Designing a minibinder against a Sel1 repeat protein

A protein surface that mixes oily and charged groups sets a binder two tasks: to cover the nonpolar side chains closely, and to supply partners for the polar groups it shields from water. The site considered here, on a Sel1 repeat family protein from Pseudoflavonifractor, is of this kind, with an aromatic and aliphatic patch lying between acidic residues. The binder is a helical miniprotein of 91 residues.

Target sequence: MNAQELFELAMKHIYGDGVPEDNDLATKLLIQSHEMGHIEATYNLGICYHYGFGTDVDLGKAFDLYLESANAGYGKGMELVGRFYNQGIYVEKNRSQAEYWLQKAINSAEPDVVEEAEKELAR

Starting binder sequence: MKLSEEEVEKSLKKLKKLARKAIFGEDPIETLRELQELAKYMYENGVSYKEISKILYNNGQEEEKEITEEEFKKWLEEVGQRIIDYYEKKL

Predicted starting complex, target first:
Amino acid sequence: MNAQELFELAMKHIYGDGVPEDNDLATKLLIQSHEMGHIEATYNLGICYHYGFGTDVDLGKAFDLYLESANAGYGKGMELVGRFYNQGIYVEKNRSQAEYWLQKAINSAEPDVVEEAEKELAR
Amino acid sequence: MKLSEEEVEKSLKKLKKLARKAIFGEDPIETLRELQELAKYMYENGVSYKEISKILYNNGQEEEKEITEEEFKKWLEEVGQRIIDYYEKKL
């Protein structure tokens, strides 16, 4: 299976779409897709470590994966990195870094990302 | 309670799926709208706010993050207003 197919199957197991809900399998598939360079899988693997889907919570791994996806231009990753700095999640609170990443998320022009980034900046 | 046991079970399963979509960031405003509408409908039809909030805040997990009924009702109102404001900006 290619990276996109692995990612799509992982998300089906996250949601239980046509297959049983299976967090452990989903996380393993996301790891494989991420290792093949899939950016959205990198972001969603970060979500898994952030909230403990198929793994123990690990905010450091979550932050690193969000940052990797953000550096690759993924707007949702930019918003999460900005949020971590703005709220001091895992990293020391840093409004300057938060503004940098949240502004990059806004500049990505993805409507849903822009809305979330603007709300976080207004905190 | 206005909902049958079968209707409650279907609604709880749908709510869990929407909560996961919200966490993973899929169509966050539209997903949030569907979540708020379903949570409000379930609450108004007798489903325990504790059952609803357990799914919304813990994603169905056993982790302790309890809210009061007042906090839950405030969430319903604030999210509803956020959705209205968002779509008014698009008009």

All structures and changes in binding described here are computer predictions, and none comes from a laboratory measurement.

In the starting complex, the binder's first helix lies against the nonpolar patch. Binder F24 nestles among target M11, I14, N44, I47, C48 and F53, while binder I23 rests on target Y51 and F53. Binder K16 and R20 form salt bridges with target E21. In the following loop, the backbone of binder G25 hydrogen-bonds to target K76, and binder E26 to target Y15. Farther along, binder P28 touches target D112, and binder R82 pairs with target E116.

Each step makes one or two substitutions in the binder and compares the result with the working design, the best obtained up to that point.

Step 1. P28R makes the binder more likely to bind, by the model. Proline at this position, near the start of the second helix, simply rests against target D112. Arginine keeps that contact, adds a hydrogen bond to D112 involving the backbone, and reaches target E116 to pack against it and form a salt bridge. It also comes near the positive charge of target R83, but pairing with the acidic patch appears to outweigh any repulsion. P28R enters the working design.

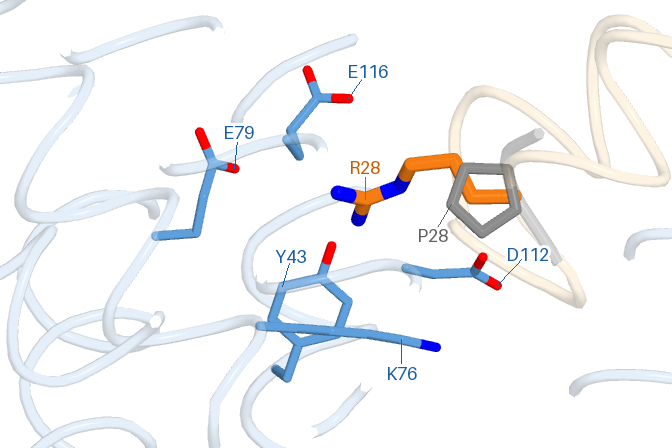
P28R beside target D112 and E116, with the old side chain in gray, the new one in orange and target residues in blue. Dashes in these pictures mark polar contacts in a single prediction; the text goes by what most predictions agree on, which may be fewer bonds.

Step 2. With D27S, the model judges binding less likely. Binder D27 lies in the loop before the second helix and only grazes target D112, as does the serine that replaces it. Removing a negative charge near another might seem helpful, but no new interaction appears, and binder I29 loses its contact with target E115. Aspartate may help position the neighbouring residues, although the contacts do not establish this. D27 stays.

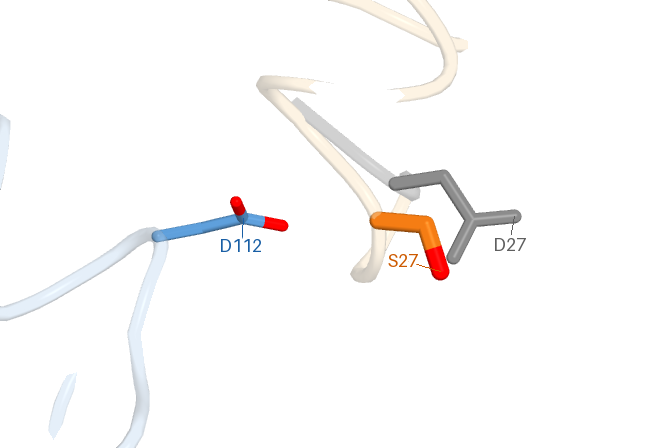
D27S and the nearby target residue D112.

Step 3. R20A leaves the binder far less likely to bind in the prediction. Binder R20, in the first helix, does several jobs at once. It forms a salt bridge with target E21, hydrogen-bonds to target N23 and the backbone of I14, and lies against I14, Y15, E21 and F53. Alanine has neither the reach nor the polar groups for this work, and the model cannot place the variant on the target with confidence. The substitution is discarded.

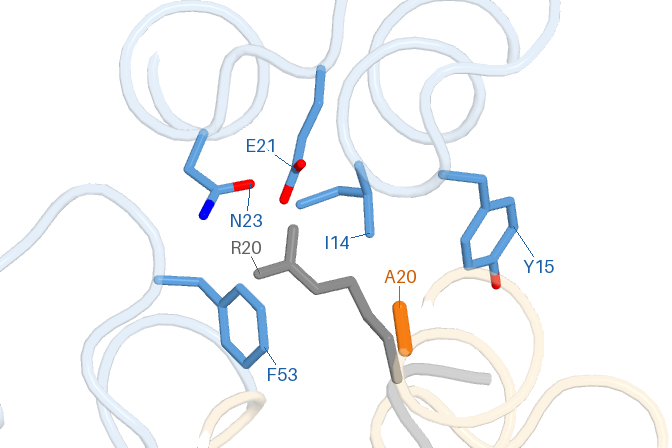
R20A with target I14, Y15, E21, N23 and F53.

Step 4. K21R and D27F together sharply lower the modelled likelihood of binding. At binder position 21, arginine preserves the lysine's contact with target Y15 and adds a salt bridge to target D17. Phenylalanine at 27 merely brushes target D112, so its ring finds little to cover. Binder F24 and N59 gain contacts with target Y15 and F53, respectively, but binder E26 no longer packs against Y15, nor binder R28 against target E116. The effects of the two substitutions cannot be separated, and neither is kept.

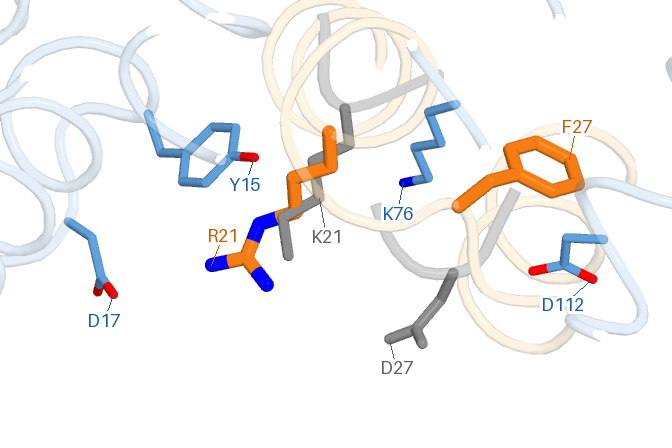
K21R and D27F, shown with target Y15, D17, K76 and D112.

Step 5. L91Q yields a design that the model considers more likely to bind. This is the binder's C-terminal residue, and neither leucine nor glutamine makes a lasting contact with the target. A polar amide generally suits an exposed chain end better than a hydrocarbon does, but the interface itself offers no explanation for the gain. The working design now carries P28R and L91Q.

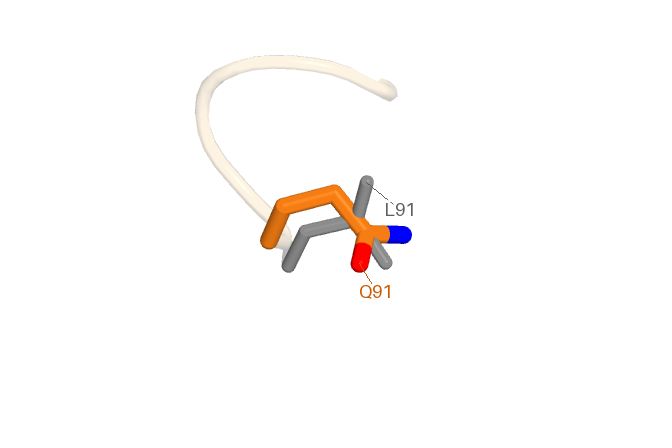
L91Q, with no target residue near enough to be drawn.

Step 6. After R20F, predicted binding becomes much less likely. Phenylalanine restores some of the bulk that alanine lacked, and could in principle lie against target Y15 or F53. It cannot, however, pair with target E21 or donate hydrogen bonds to target N23 and the I14 backbone. No reliable arrangement of the complex emerges, which suggests that size alone is insufficient here. R20 is retained.

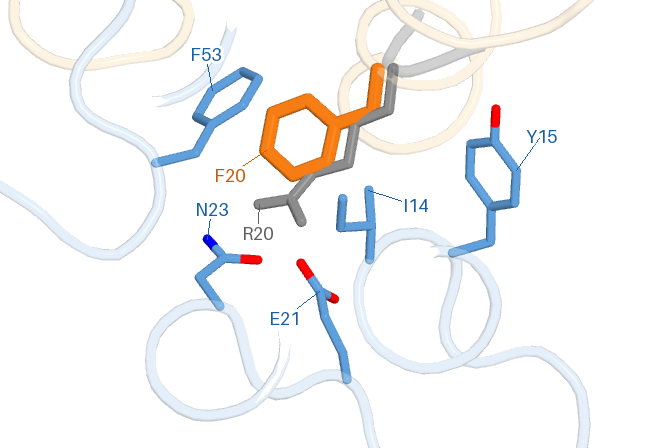
R20F among target I14, Y15, E21, N23 and F53.

Step 7. The pair I23T and Q61M raises the chance of binding, according to the model. Binder I23 touches both target Y51 and F53, whereas the smaller, more polar threonine touches only Y51. In a binder loop, Q61 rests on target F53, but methionine makes no persistent contact. Binder R20 also stops packing against target E21, while keeping the salt bridge. Since these changes are all losses of contact, they do not account for the improvement, and neither substitution can be credited alone. Both join the working design.

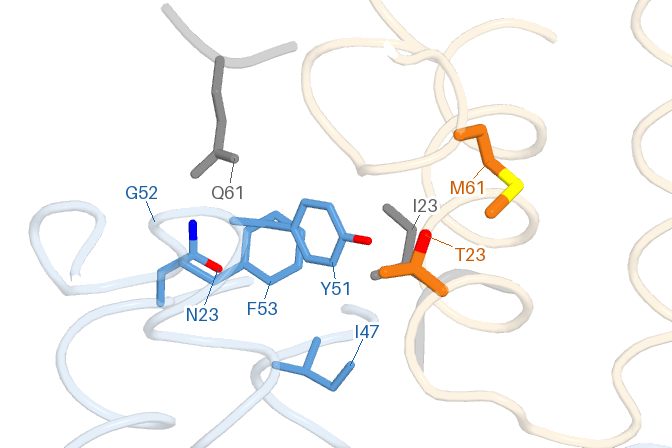
I23T and Q61M, with target N23, I47, Y51, G52 and F53.

Step 8. R20Y is far less likely to bind than the working design, by the model. Tyrosine adds a hydroxyl group to the aromatic ring, and so can form hydrogen bonds. Yet it is uncharged and rigid, a poor substitute for the flexible arginine that reaches target E21, N23 and the I14 backbone together. The position of the binder on the target is again uncertain, and arginine stays.

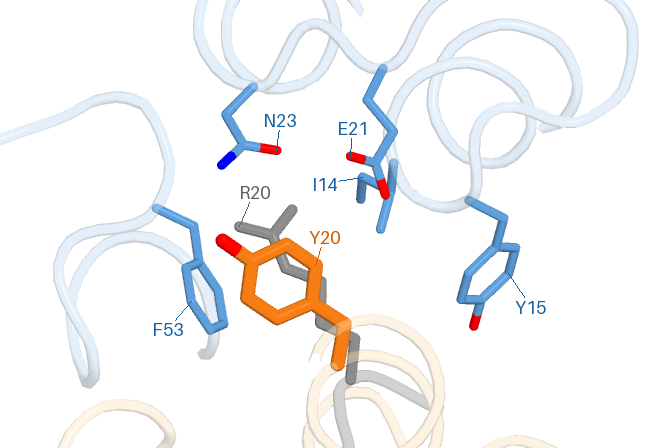
R20Y in the setting of target I14, Y15, E21, N23 and F53.

Step 9. N58G reduces the predicted likelihood of binding. Binder N58, in the third helix, has only a glancing contact with target F53, and glycine has no steady contact at all. Binder R20 gains packing against target I14 and E21, so the direct contacts explain little. Glycine makes a backbone more flexible and tends to destabilize helices, which suggests a cost within the binder itself. The working design is unchanged.

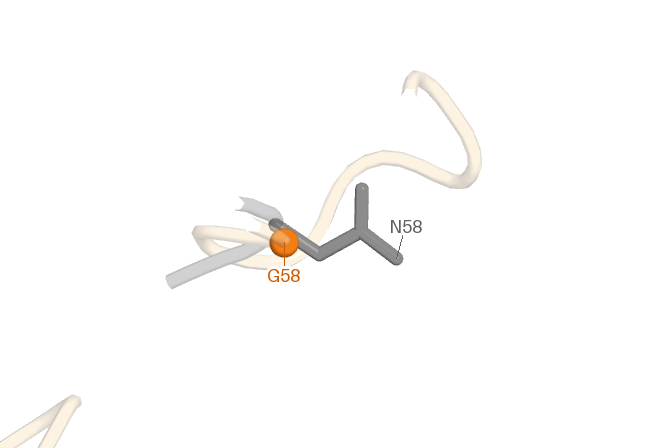
N58G, drawn without target residues because none lies close enough.

Step 10. The model rates E26M as less likely to bind. Binder E26 both lies against target Y15 and hydrogen-bonds to it. Methionine, of similar length, maintains the packing but loses the hydrogen bond. Around the same tyrosine, binder F24 gains a contact and binder K17 loses one. The likely lesson is that Y15 benefits from a polar partner as well as from cover for its ring. E26 remains.

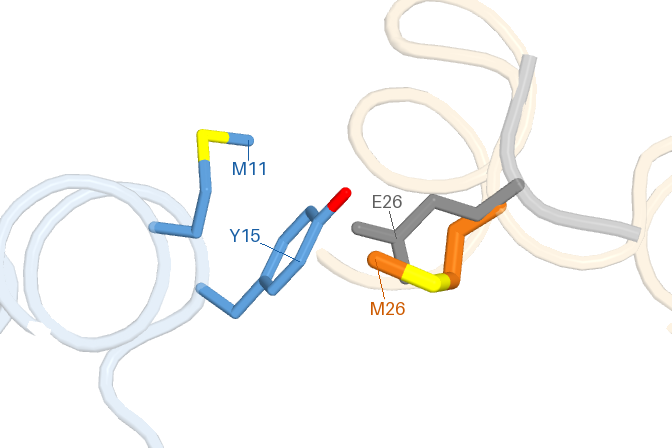
E26M next to target M11 and Y15.

Step 11. R20F, now made in the design containing T23 and M61, again makes binding far less likely in the model. As in step 6, the ring cannot supply the salt bridge to target E21 or the hydrogen bonds to target N23 and I14, and no dependable complex is predicted. The nearby change at binder position 23 has evidently not relaxed the need for arginine, which is kept.

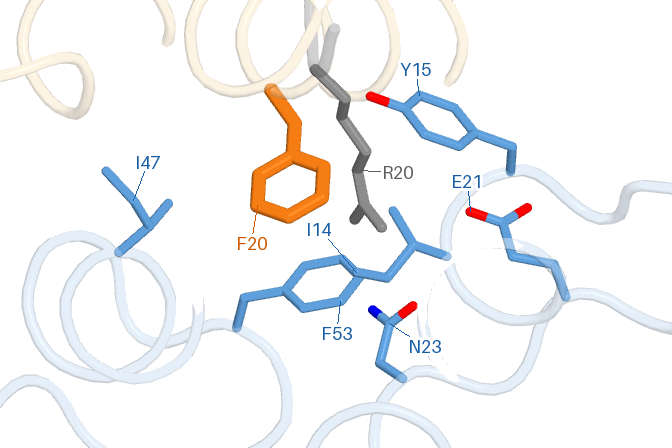
R20F with target I14, Y15, E21, N23, I47 and F53.

Step 12. R20I also brings a large fall in the computed likelihood of binding. Isoleucine still touches target Y15, but the salt bridge, the hydrogen bonds and the contact with target F53 are gone. Binder K17 additionally loses its hold on target Y15 and D17. Small, aromatic and branched replacements have thus all fared badly, consistent with a need for arginine's combination of reach, charge and hydrogen-bond donors. R20I is set aside.

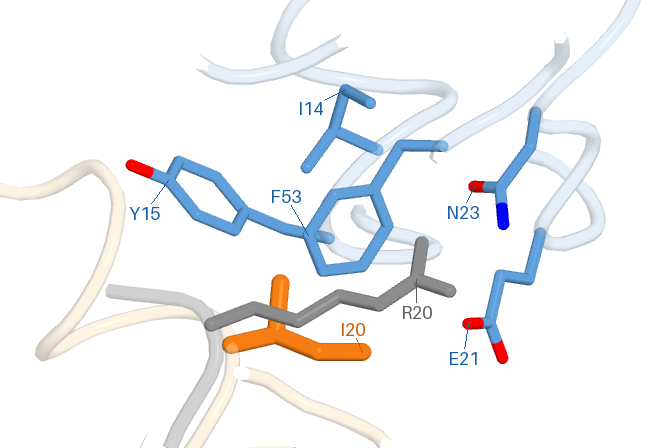
R20I alongside target I14, Y15, E21, N23 and F53.

Step 13. With R82I, the binder is predicted to be less likely to bind. In the working design, R82 extends from the fourth helix to form salt bridges with target E115 and E116, while packing against E115 and K119. Isoleucine retains only the contact with K119. Binder K89 picks up a salt bridge to E115, but this apparently does not make up for removing the positive charge between the glutamates. R82 is retained.

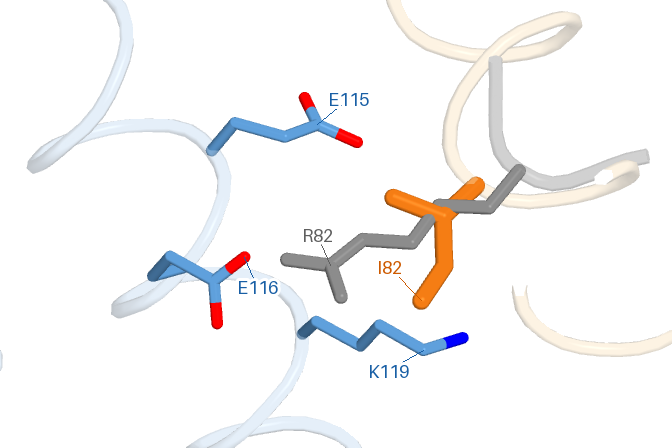
R82I facing target E115, E116 and K119.

Step 14. Combining D27N with G60E makes modelled binding much less likely. Asparagine removes the like-charge pairing of binder D27 with target D112 and remains only marginally in touch with it. Binder G60, in a loop, just skims target Y51, and glutamate finds no stable partner. Binder R20 regains packing against target E21. These small changes do not explain so large a loss. The loop may need glycine's backbone freedom, but either substitution could be responsible, and both are dropped.

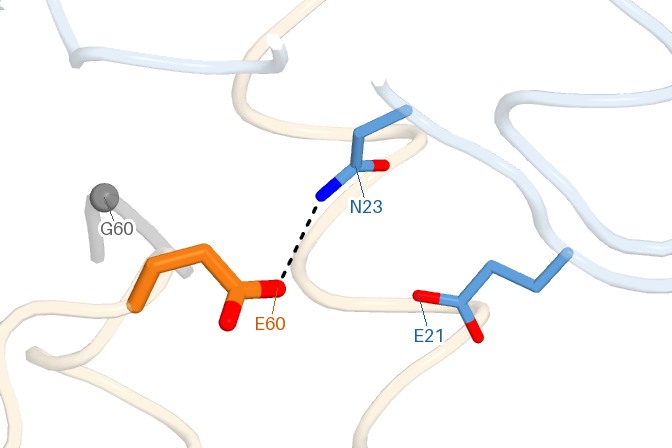
G60E near target E21 and N23, with the old binder superimposed on the new pose.

Step 15. K21R paired with I29H is less likely to bind, in the model's assessment. Arginine at binder position 21 again adds a salt bridge to target D17. In the second helix, binder I29 only packs against target E115, whereas histidine touches and hydrogen-bonds to both D112 and E115. Elsewhere, binder K17 loses contact with target Y15, and binder R20 gains it with target I14. New polar interactions must repay the cost of displacing water, and these may not, though neither substitution is tested alone. The pair is not adopted.

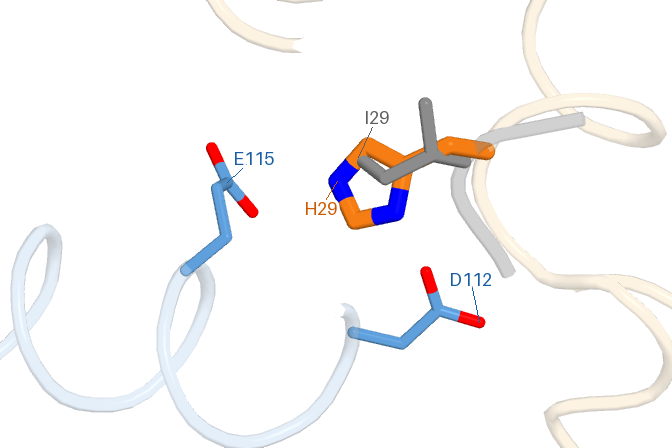
I29H beside target D112 and E115.

Step 16. K17R leaves the predicted likelihood of binding about the same. Binder K17, in the first helix, lies against target Y15 and forms a salt bridge with target D17. Arginine preserves the charge but loses the bridge and only brushes Y15. These particular contacts therefore seem to contribute little. With no clear gain, lysine stays.

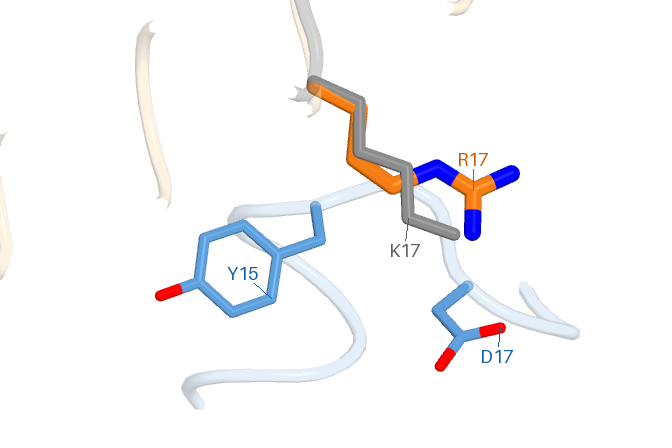
K17R with target Y15 and D17.

Step 17. N58I and R82F together give a binder that the model finds far less likely to bind. Isoleucine at 58 loses the asparagine's slight contact with target F53. Phenylalanine at 82 still rests against target E115 and K119, but cannot form the salt bridges to E115 and E116. Binder K17 and R20 also lose packing against target Y15, as does binder I29 against E115. The result agrees with step 13 in suggesting a need for charge at 82, although N58I may share the responsibility. Neither is carried forward.

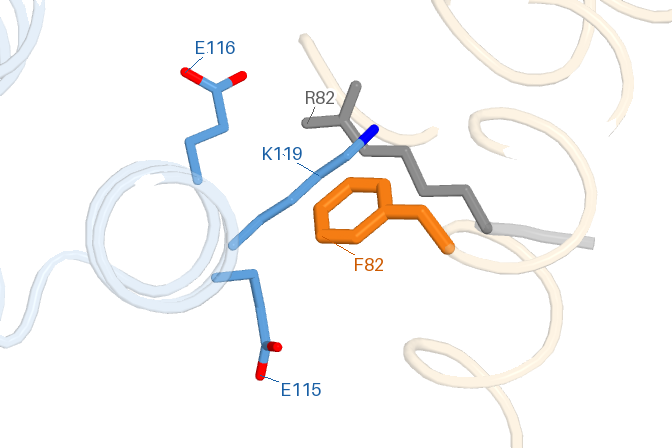
R82F against target E115, E116 and K119.

The best design overall is the one reached in step 7, carrying I23T, P28R, Q61M and L91Q. The model predicts its interface with confidence and judges it far more likely to bind than the starting design.

Final binder sequence: MKLSEEEVEKSLKKLKKLARKATFGEDRIETLRELQELAKYMYENGVSYKEISKILYNNGMEEEKEITEEEFKKWLEEVGQRIIDYYEKKQ

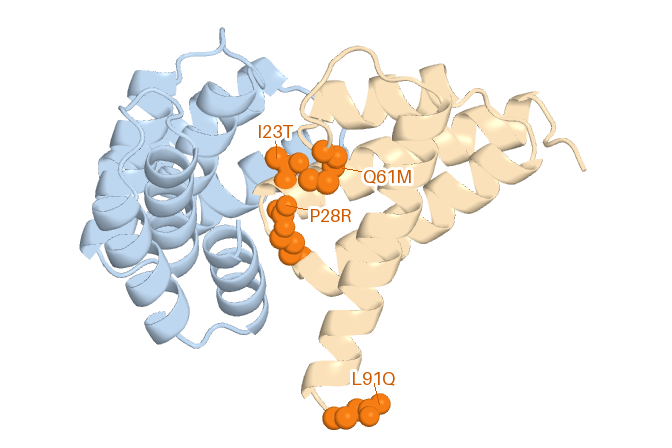
The whole final complex, with the target in pale blue, the binder in pale orange and side chains that differ from the start as orange spheres.

For this target, the predictions favor a nonpolar centre flanked by well-placed positive charges. Binder F24 fills the centre, among target M11, I14, I47 and F53, although its importance is inferred from contacts alone. The clearest requirement is arginine at binder position 20, joining target E21, N23 and the I14 backbone. On the other flank, arginines at binder positions 28 and 82 suit the acidic patch of target D112, E115 and E116. Glutamate at binder position 26 is preferred to methionine, probably for its hydrogen bond to target Y15, and a small threonine is acceptable at binder position 23, beside target Y51.

The predictions argue against uncharged replacements for binder R20 or R82, and against glycine at position 58. They also favor keeping binder D27 despite the like charge nearby, since every design that replaces it fares worse. Extra polar contacts are no guarantee of improvement, for designs that add them at binder positions 21 and 29 are predicted to be less likely to bind.